Student: The target is a carrier domain-containing protein from Bacillota, possibly just one domain of it: MTDVKDFVYETVAKAFGIPVAKVNDQLNLLADLDAKSTNYFPIINDIDDEYDLDLQYQEFRTRCTTVGDIIKLVEEEI

The starting antibody Fv is: VH: EVKLQESGPSLVKPSQTLSLTCSVTGDTSKVRHVSWIRQFPGNRLEYMGFVSLRGTTYYNPSLKSRISITRDTSKNQYYLDLNSVTTEDTAVYYCANRRGRYWGQGTTVTVSS VL: DIELTQSPATLSVTPGNSVSISCRASQSLSLGDIDFNFFWYQQKSHESPRLLIKYTTELFSGIPSRFSGSGSGTDFTLSINSVETEDLAVYFCQQSFEYPRTFGGGTKLEIK

Backbone model:
């Protein structure tokens, strides 16, 4: 069973095309990675697919400033 | 591995209620929404609705108030009830997770006198 | 409800040749520049549907690379490059842009 943190790191790395080693909890999606909807939706889709969730784009954008926020959100939903 | 399996009667009389169970086993953490989908003779697929672990439901308006989808989280079971069936409800019934990644093998239900 | 119209209804092909299956939606499935609301399923005889393509273009885990998906707006395509005999099946498109989720009528792929 994949740890949530490891899964989120891999997913973020894939969405932005960066090495997973560059991903950490403090990484800011907008400020550090210049996230667009084209980055957010793949992350949301992968998480929803893995954990059978129904994350909403607007809620995700509002609550998830950093990668650590994504991990926290996923852990709350599972 | 996660497994979904449908069970219930294969023959139901018109006007009765069709009741099916979807049992989820294995890695149940991979299934938090269960959808019911049916396939009519001739292959046409119809999305019937879903229920989540939290009890949130959606029902296809085409089934109006005839449909109920419920769950028992302690048993990892999800239930479909379809009231007032007619021969037009004859189909193969599937349960699947909401994301469509895991499907049961289907159960054939015939509605006949 | 969003109607999905698949064509052709039946397709007969010699192994090794390539085919395309079309699915047209009754309204645009786009949100901005990206269509993440479209899926393709394969169903072999006496089996449940199997997810092939998710989010218009993304191969599901374990699906051979000879399958591909494309499209946007109202027009979507499943392509099979170099068809193999194991590809004998009915193929369905599916939208998740809005509920109820709906499926195309299916395309039966026959070998020979």
């Amino acid at each position: 069973m994949t740890d949530v943190k490891d899964f989120v790191y891999e997913t973020v790395a894939k969405a932005f095309g960066i090495p997973v080693a560059k991903v950490n909890d403090q990484l800011n999606l907008l400020a550090d990675l210049d996230a667009k909807s084209t980055n957010y939706f793949p992350i949301i889709n992968d998480i929803d697919d893995e954990y059978d969730l129904d994350l909403q784009y607007q809620e995700f954008r509002t609550r998830c400033t950093t990668v650590g926020d994504i991990i926290k959100l996923v852990e709350e939903e599972i | 591995e996660v497994k979904l399996q449908e069970s219930g009667p294969s023959l139901v009389k018109p006007s009765q209620t069709l009741s099916l169970t979807c049992s989820v086993t294995g890695d149940t953490s991979k299934v938090r929404h269960v959808s019911w989908i049916r396939q009519f003779p001739g292959n046409r697929l119809e999305y019937m609705g879903f229920v989540s672990l939290r009890g949130t439901t959606y029902y296809n308006p085409s089934l109006k108030s005839r449909i109920s989808i419920t769950r028992d989280t302690s048993k990892n079971q999800y239930y479909l009830d379809l009231n007032s069936v007619t021969t037009e409800d004859t189909a193969v019934y599937y349960c699947a997770n909401r994301r469509g990644r895991y499907w049961g093998q289907g159960t054939t239900v015939t509605v006949s006198s | 409800d969003i109607e999905l119209t698949q064509s052709p209804a039946t397709l007969s092909v010699t192994p090794g040749n390539s085919v395309s299956i079309s699915c047209r939606a009754s309204q645009s499935l786009s949100l901005g520049d990206i269509d993440f609301n479209f899926f393709w399923y394969q169903q072999k005889s006496h089996e449940s549907p199997r997810l092939l393509i998710k989010y218009t273009t993304e191969l599901f885990s374990g699906i051979p690379s000879r399958f591909s998906g494309s499209g946007s707006g109202t027009d979507f395509t499943l392509s099979i490059n170099s068809v193999e005999t194991e590809d004998l099946a009915v193929y369905f498109c599916q939208q998740s842009f809005e509920y109820p989720r709906t499926f195309g009528g299916g395309t039966k792929l026959e070998i020979k």

Tutor: All structures and outcomes here come from computational prediction, so real binding may differ.

Student: Numbering each chain sequentially, with H: for heavy, L: for light and no prefix for the target, what does L:Thr56Gly do?

Tutor: It ranks worse than the starting design, our baseline. L:Thr56, in CDR-L2, has no consistent contact with the target, yet with glycine the complex cannot be placed reliably. Contacts don't explain this; perhaps the extra backbone freedom unsettles the loop.

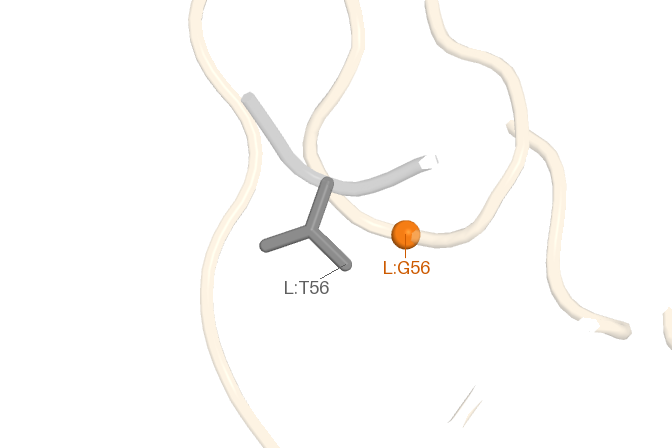
L:Thr56Gly has no target residue near enough to draw; close-ups show old side chains in gray, new ones in orange and target residues in blue. These views use one predicted model apiece and draw its polar contacts as dashes; the description keeps to bonds found in a majority of the models.

Student: What about H:Val31Thr with H:His33Val?

Tutor: The pair is computed to be unfavorable. In CDR-H1, H:Val31 only grazes the target's Asp52, but H:His33 hydrogen-bonds with it and rests against Leu53. The variant has no dependable binding mode. Valine lacks histidine's polar ring, which may matter, though the edits cannot be separated.

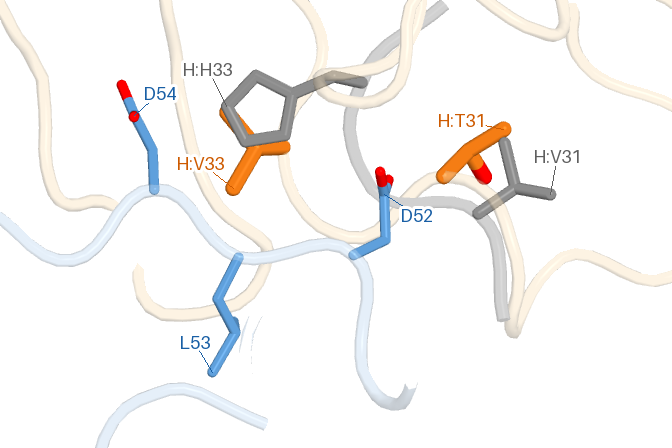
H:His33Val and H:Val31Thr are shown with target Asp52, Leu53 and Asp54.

Student: And H:Arg99Lys with L:Phe36Arg?

Tutor: The ranking is essentially unchanged. In CDR-H3, lysine moves position 99's salt bridge from Asp49 to Asp48 and lets go of Asp52. In CDR-L1, phenylalanine lies against Phe41 and Pro42; arginine keeps Phe41 and adds a hydrogen bond to Asn45 and a salt bridge to Asp48. H:His33 and H:Arg101 lose contacts, so gains and losses may cancel.

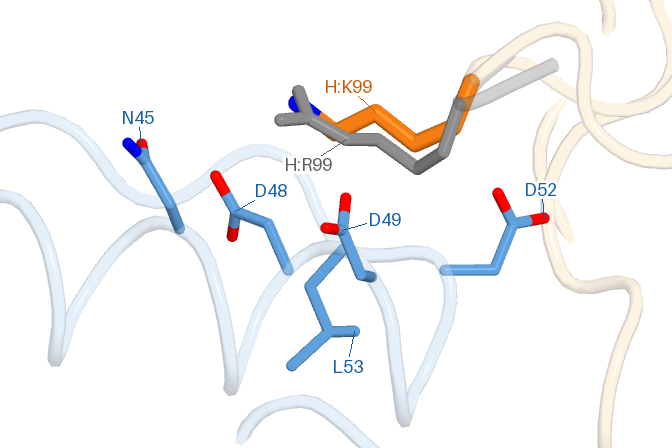
H:Arg99Lys is shown with target Asn45, Asp48, Asp49, Asp52 and Leu53.

Student: How does H:Asn97Glu with L:Tyr55Leu fare?

Tutor: It is a large predicted loss. H:Asn97, in CDR-H3, hydrogen-bonds to Asp52, while L:Tyr55, in CDR-L2, lies against Asn45 and Asp49 and hydrogen-bonds to the latter. No reliable pose remains. Glutamate could repel Asp52, and leucine has no hydroxyl to offer, so either edit could contribute.

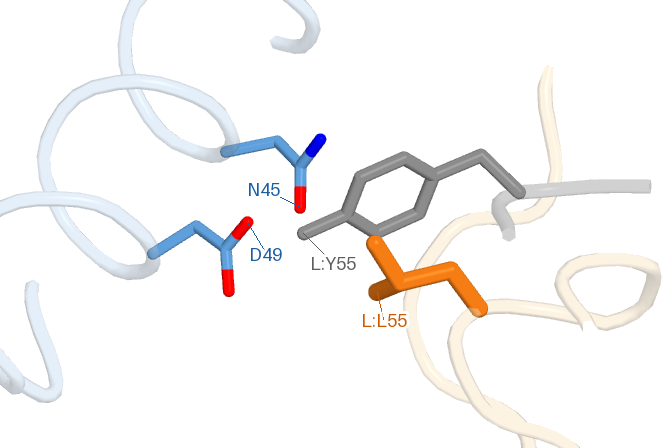
L:Tyr55Leu is shown with target Asn45 and Asp49.

Student: What happens with H:Arg98Lys and H:Arg101Thr, both in CDR-H3?

Tutor: They are predicted to be tolerated, ranking level with the baseline. Lysine preserves arginine's packing and salt bridge with Asp54, and the backbone at positions 98 and 99 now bonds to Asp52. Threonine gives up H:Arg101's hydrogen bond to the Asp49 backbone, which seems dispensable in this combination.

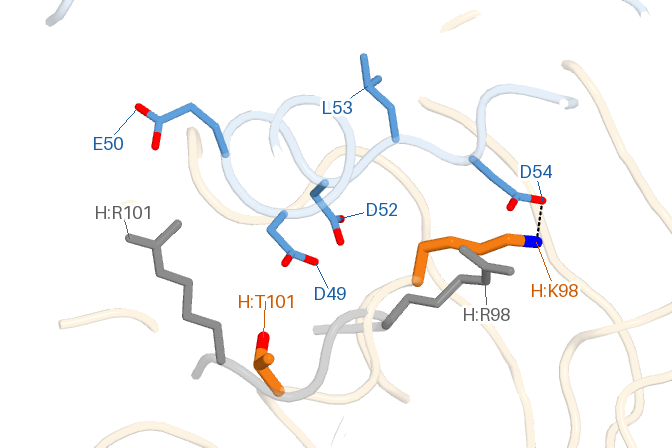
H:Arg98Lys and H:Arg101Thr are shown with target Asp49, Glu50, Asp52, Leu53 and Asp54.

Student: Suppose H:Arg99Lys comes with L:Phe36Gly.

Tutor: That ranks about the same. Lysine again pairs with Asp48 instead of Asp49, and H:Arg101 loses its hydrogen bond. Glycine abandons Phe41 and Pro42 altogether, suggesting that the ring at L:36 is not essential, at least alongside this lysine.

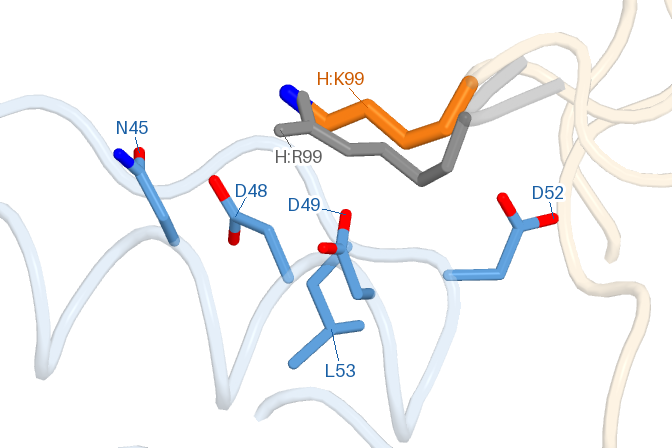
H:Arg99Lys is shown among target Asn45, Asp48, Asp49, Asp52 and Leu53.

Student: What of H:His33Arg plus L:Tyr55Glu?

Tutor: This design ranks worse. Both original residues hydrogen-bond to the target, at Asp52 and Asp49 respectively, and the new arrangement is too uncertain to read. Arginine may fit histidine's space poorly, and glutamate would bring a negative charge toward Asp49.

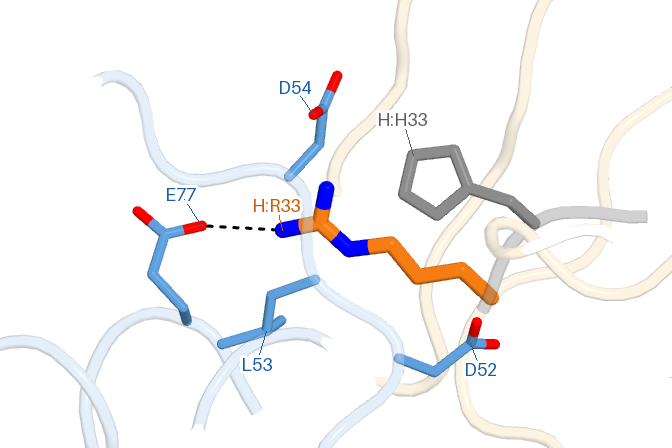
H:His33Arg is shown with target Asp52, Leu53, Asp54 and Glu77.

Student: And H:Asn97Asp with L:Tyr55His?

Tutor: The combination is predicted to be damaging, with no trustworthy placement on the target. Aspartate keeps asparagine's shape but swaps a hydrogen-bond donor for a negative charge beside Asp52. Histidine is aromatic but shorter than tyrosine, and might not reach Asp49. Either could be responsible.

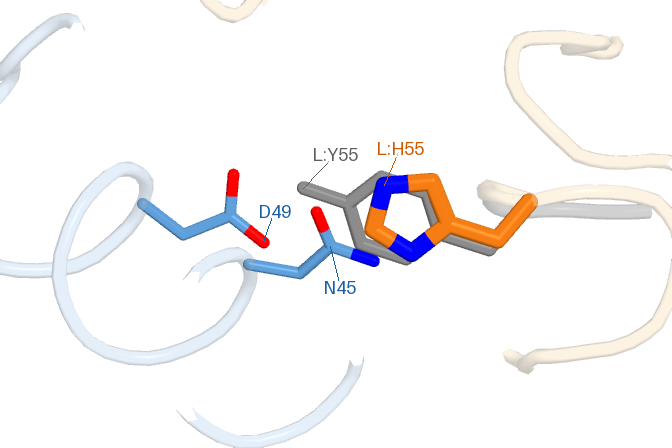
L:Tyr55His, with the variant laid onto the earlier design's pose, is shown with target Asn45 and Asp49.

Student: How about H:Asn97Phe with L:Ile34Tyr?

Tutor: There is no clear predicted change. Phenylalanine loses the hydrogen bond to Asp52 and only brushes it. In CDR-L1, tyrosine keeps isoleucine's contact with Thr38, spreads over Phe41 and Pro42, and bonds to Asn45. That may offset the losses, which include the salt bridges from H:Lys30 to Glu50 and H:Arg98 to Asp54.

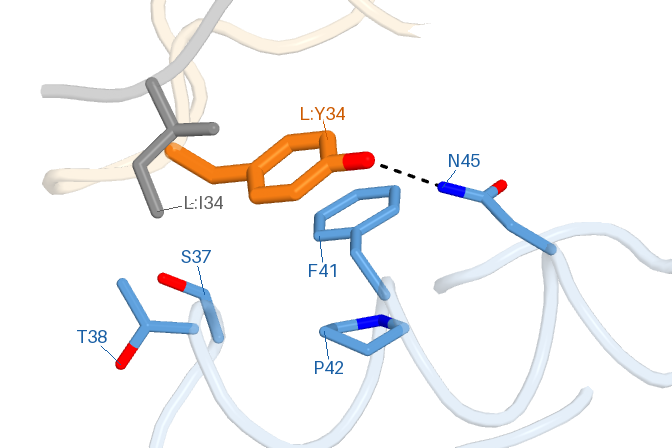
L:Ile34Tyr is shown with target Ser37, Thr38, Phe41, Pro42 and Asn45.

Student: What do H:Arg54Thr and L:Phe36Leu do?

Tutor: They give a predicted loss. Threonine, short and neutral, drops the salt bridge from CDR-H2 to Glu77, while leucine holds Phe41 but not Pro42. Since even glycine at L:36 is tolerated in another pairing, the missing charge is the likelier cause, though that is an inference.

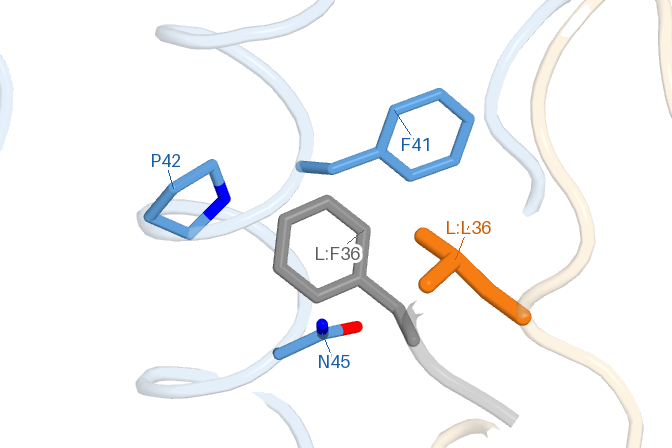
L:Phe36Leu is shown with target Phe41, Pro42 and Asn45.

Student: What about L:Leu31Asp with L:Phe36Arg?

Tutor: This ranks better and becomes the baseline. Arginine leaves Pro42 but stays against Phe41, forms a salt bridge with Asp48, and hydrogen-bonds to Asn45 and the Leu55 backbone. Its long stalk and charged tip suit a hydrophobic patch bordered by polar groups. CDR-H3 gains hydrogen bonds to Asp52 and Leu53, although H:Arg54 loses its bridge to Glu77. Neither residue at L:31, also in CDR-L1, makes steady contact, but L:Phe36Arg brings no gain with H:Arg99Lys, so the credit stays with the pair.

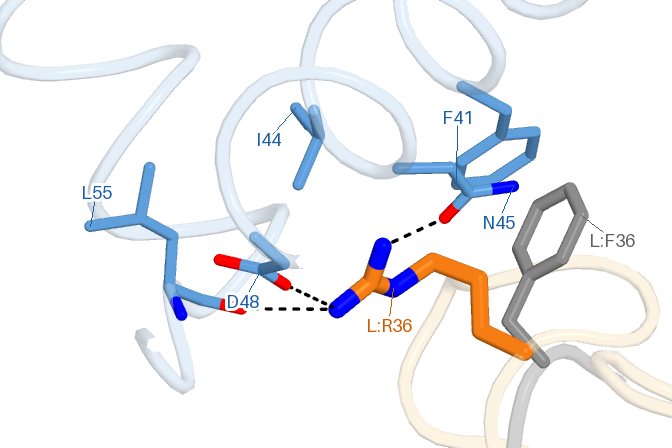
L:Phe36Arg, with the old binder laid onto the new pose, is shown with target Phe41, Ile44, Asn45, Asp48 and Leu55.

Student: From that baseline, what does L:Asn37Arg do?

Tutor: It is computed to be unfavorable. The asparagine has no lasting target contact, and arginine merely skims Ile44, Asn45 and Asp48. Meanwhile L:Arg36 loses its hold on Phe41, Asn45 and Asp48. The neighboring arginines seem to compete for one site, so more positive charge does not automatically help.

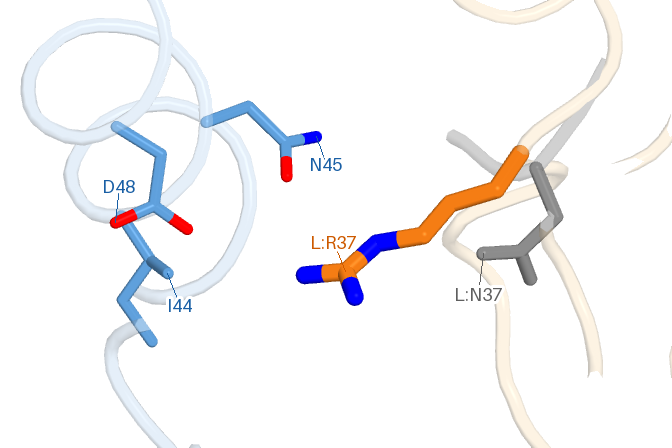
L:Asn37Arg, with the old binder laid onto the new pose, is shown with target Ile44, Asn45 and Asp48.

Student: And H:Arg54Lys with H:Arg101His?

Tutor: Together they are a predicted gain, and both carry forward. In this baseline H:Arg54 hydrogen-bonds to the Glu76 backbone; lysine retains that bond and the charge. Histidine settles against Asp49, which H:Arg101 hardly reaches, and L:Tyr55 adds a bond to the Asn45 backbone. A closer fit here is plausible, but neither edit is isolated.

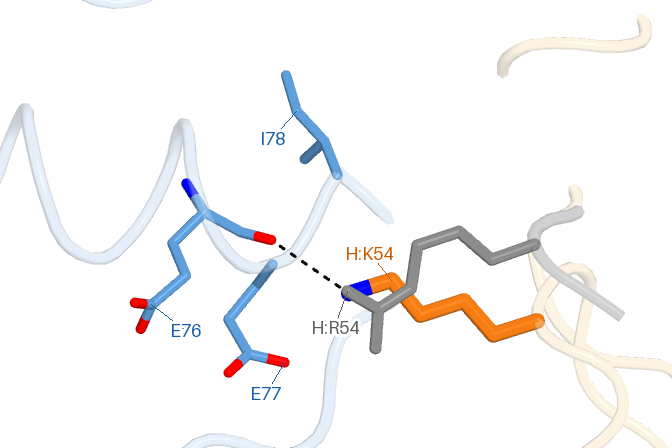
H:Arg54Lys is shown with target Glu76, Glu77 and Ile78.

Student: How does H:Val31Leu with L:Ile34Asp compare?

Tutor: It ranks worse. Leucine, like valine, scarcely meets Asp52. L:Ile34 now lies against both Thr38 and Phe41, whereas aspartate keeps only Phe41. A charged group probably suits that aromatic surface poorly, though the heavy-chain edit may also contribute.

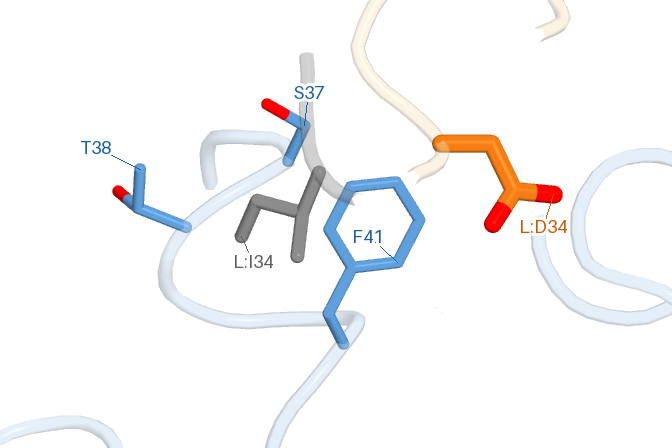
L:Ile34Asp is shown with target Ser37, Thr38 and Phe41.

Student: What about H:Arg99Lys by itself?

Tutor: It is predicted to be advantageous and joins the baseline. Here arginine lies against Asp48 and Asp52, hydrogen-bonds to Asp52 and Leu53, and forms a salt bridge with Asp54. Lysine keeps all this and also bridges to Asp48, perhaps because its compact tip fits between the acids. H:His101 gains a bond to Asp49 and L:Asp31 one to the Tyr57 backbone, while L:Tyr55 loses its bond to Asn45. The earlier pairings with this edit show no gain, so context seems to matter.

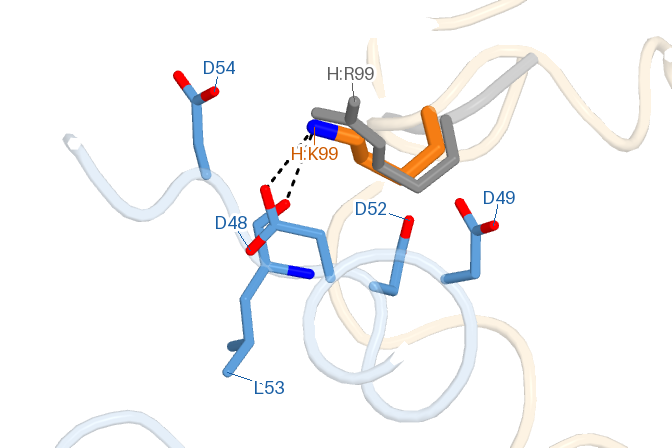
H:Arg99Lys is shown with target Asp48, Asp49, Asp52, Leu53 and Asp54.

Student: And L:Tyr55Lys?

Tutor: Alone, it causes a large predicted loss, leaving no dependable pose. Lysine might seem a natural partner for Asp49, but tyrosine provides both a hydrogen bond and a broad ring against Asn45 and Asp49. Every design replacing it ranks worse, which suggests that this combination of shape and polarity matters.

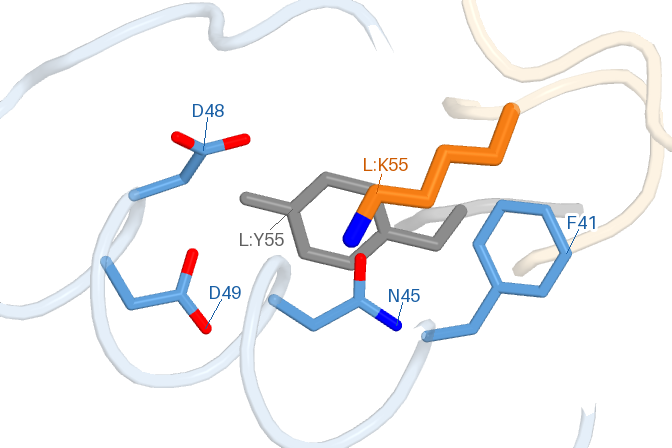
L:Tyr55Lys is shown with target Phe41, Asn45, Asp48 and Asp49.

Student: What follows from H:Arg98Glu with L:Asp33Lys?

Tutor: The result is computed to be unfavorable. H:Arg98 lies along Asp52, Leu53 and Asp54. Glutamate keeps a backbone bond to Asp52 but puts negative charge near Asp54, and H:Lys99 loses its bridge to that residue. In CDR-L1, lysine forfeits L:Asp33's hydrogen bond to Ser37. Both changes could hurt.

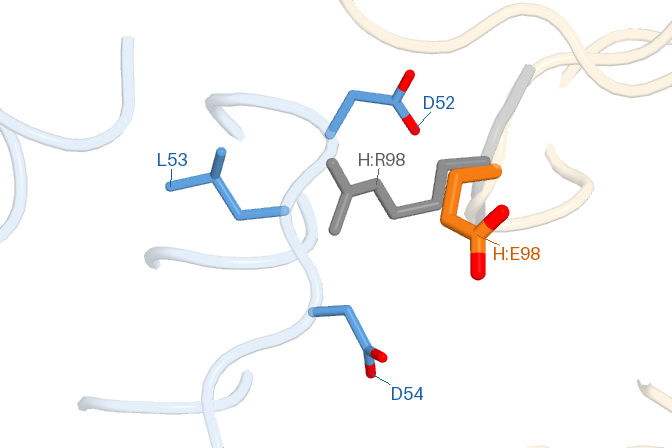
H:Arg98Glu is shown with target Asp52, Leu53 and Asp54.

Student: And H:Arg98Thr with L:Asp35Gly?

Tutor: That ranks far worse. Threonine makes only glancing contact with Asp52, losing arginine's packing and hydrogen bonds. H:Lys99 loses its bonds to Asp52 and Asp54, and H:Lys30 its bridge to Glu50. L:Asp35 only grazes Phe41 and glycine makes no steady contact, but it could loosen CDR-L1, so the blame cannot be assigned.

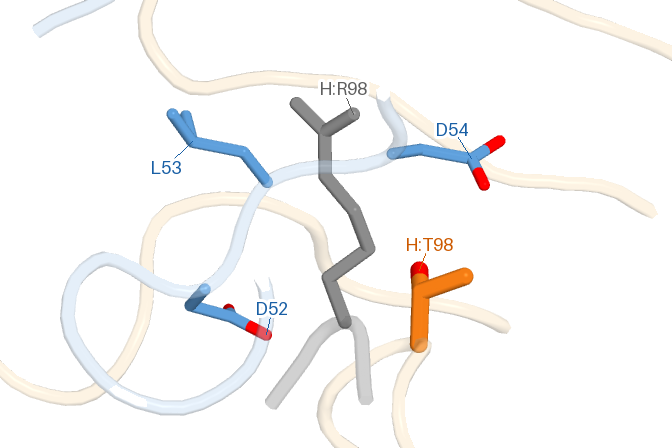
H:Arg98Thr is shown with target Asp52, Leu53 and Asp54.

Student: Which design is best overall?

Tutor: The one carrying H:Arg54Lys, H:Arg99Lys, H:Arg101His, L:Leu31Asp and L:Phe36Arg. It ranks far better than the start, with a confidently predicted interface: VH: EVKLQESGPSLVKPSQTLSLTCSVTGDTSKVRHVSWIRQFPGNRLEYMGFVSLKGTTYYNPSLKSRISITRDTSKNQYYLDLNSVTTEDTAVYYCANRKGHYWGQGTTVTVSS VL: DIELTQSPATLSVTPGNSVSISCRASQSLSDGDIDRNFFWYQQKSHESPRLLIKYTTELFSGIPSRFSGSGSGTDFTLSINSVETEDLAVYFCQQSFEYPRTFGGGTKLEIK

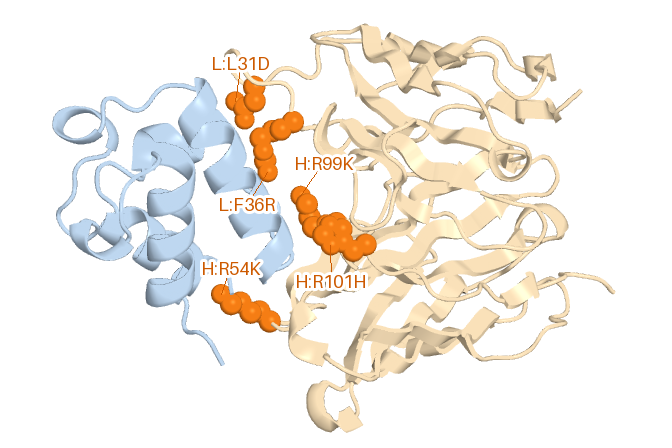
The final complex shows the target in pale blue, the binder in pale orange and side chains differing from the start as orange spheres.

Student: So what does this target want from a binder?

Tutor: The predictions favor well-placed positive charges and hydrogen-bond donors along its acidic surface. Asp52 is the hub, held by H:Arg32, H:His33 and H:97 to H:99, often through their backbones. Long basic side chains suit H:98 and H:99, with lysine at H:99 bridging Asp48 and Asp54. Basic residues also suit the edges, where H:Lys30 meets Glu50 and H:Lys54 meets Glu76.

On the helix, the predictions favor tyrosine at L:55, joined around Asp49 by H:His101 and L:Lys54. Arginine at L:36 links Phe41 to Asn45 and Asp48, while a hydrophobic or aromatic residue at L:34 covers Phe41.

They argue against replacing L:Tyr55, crowding L:Arg36 with another arginine, or putting glycine at L:56. Less certainly, since the evidence comes from paired edits, they disfavor acids at H:97, H:98 or L:34, short side chains at H:54 or H:98, and replacing H:His33.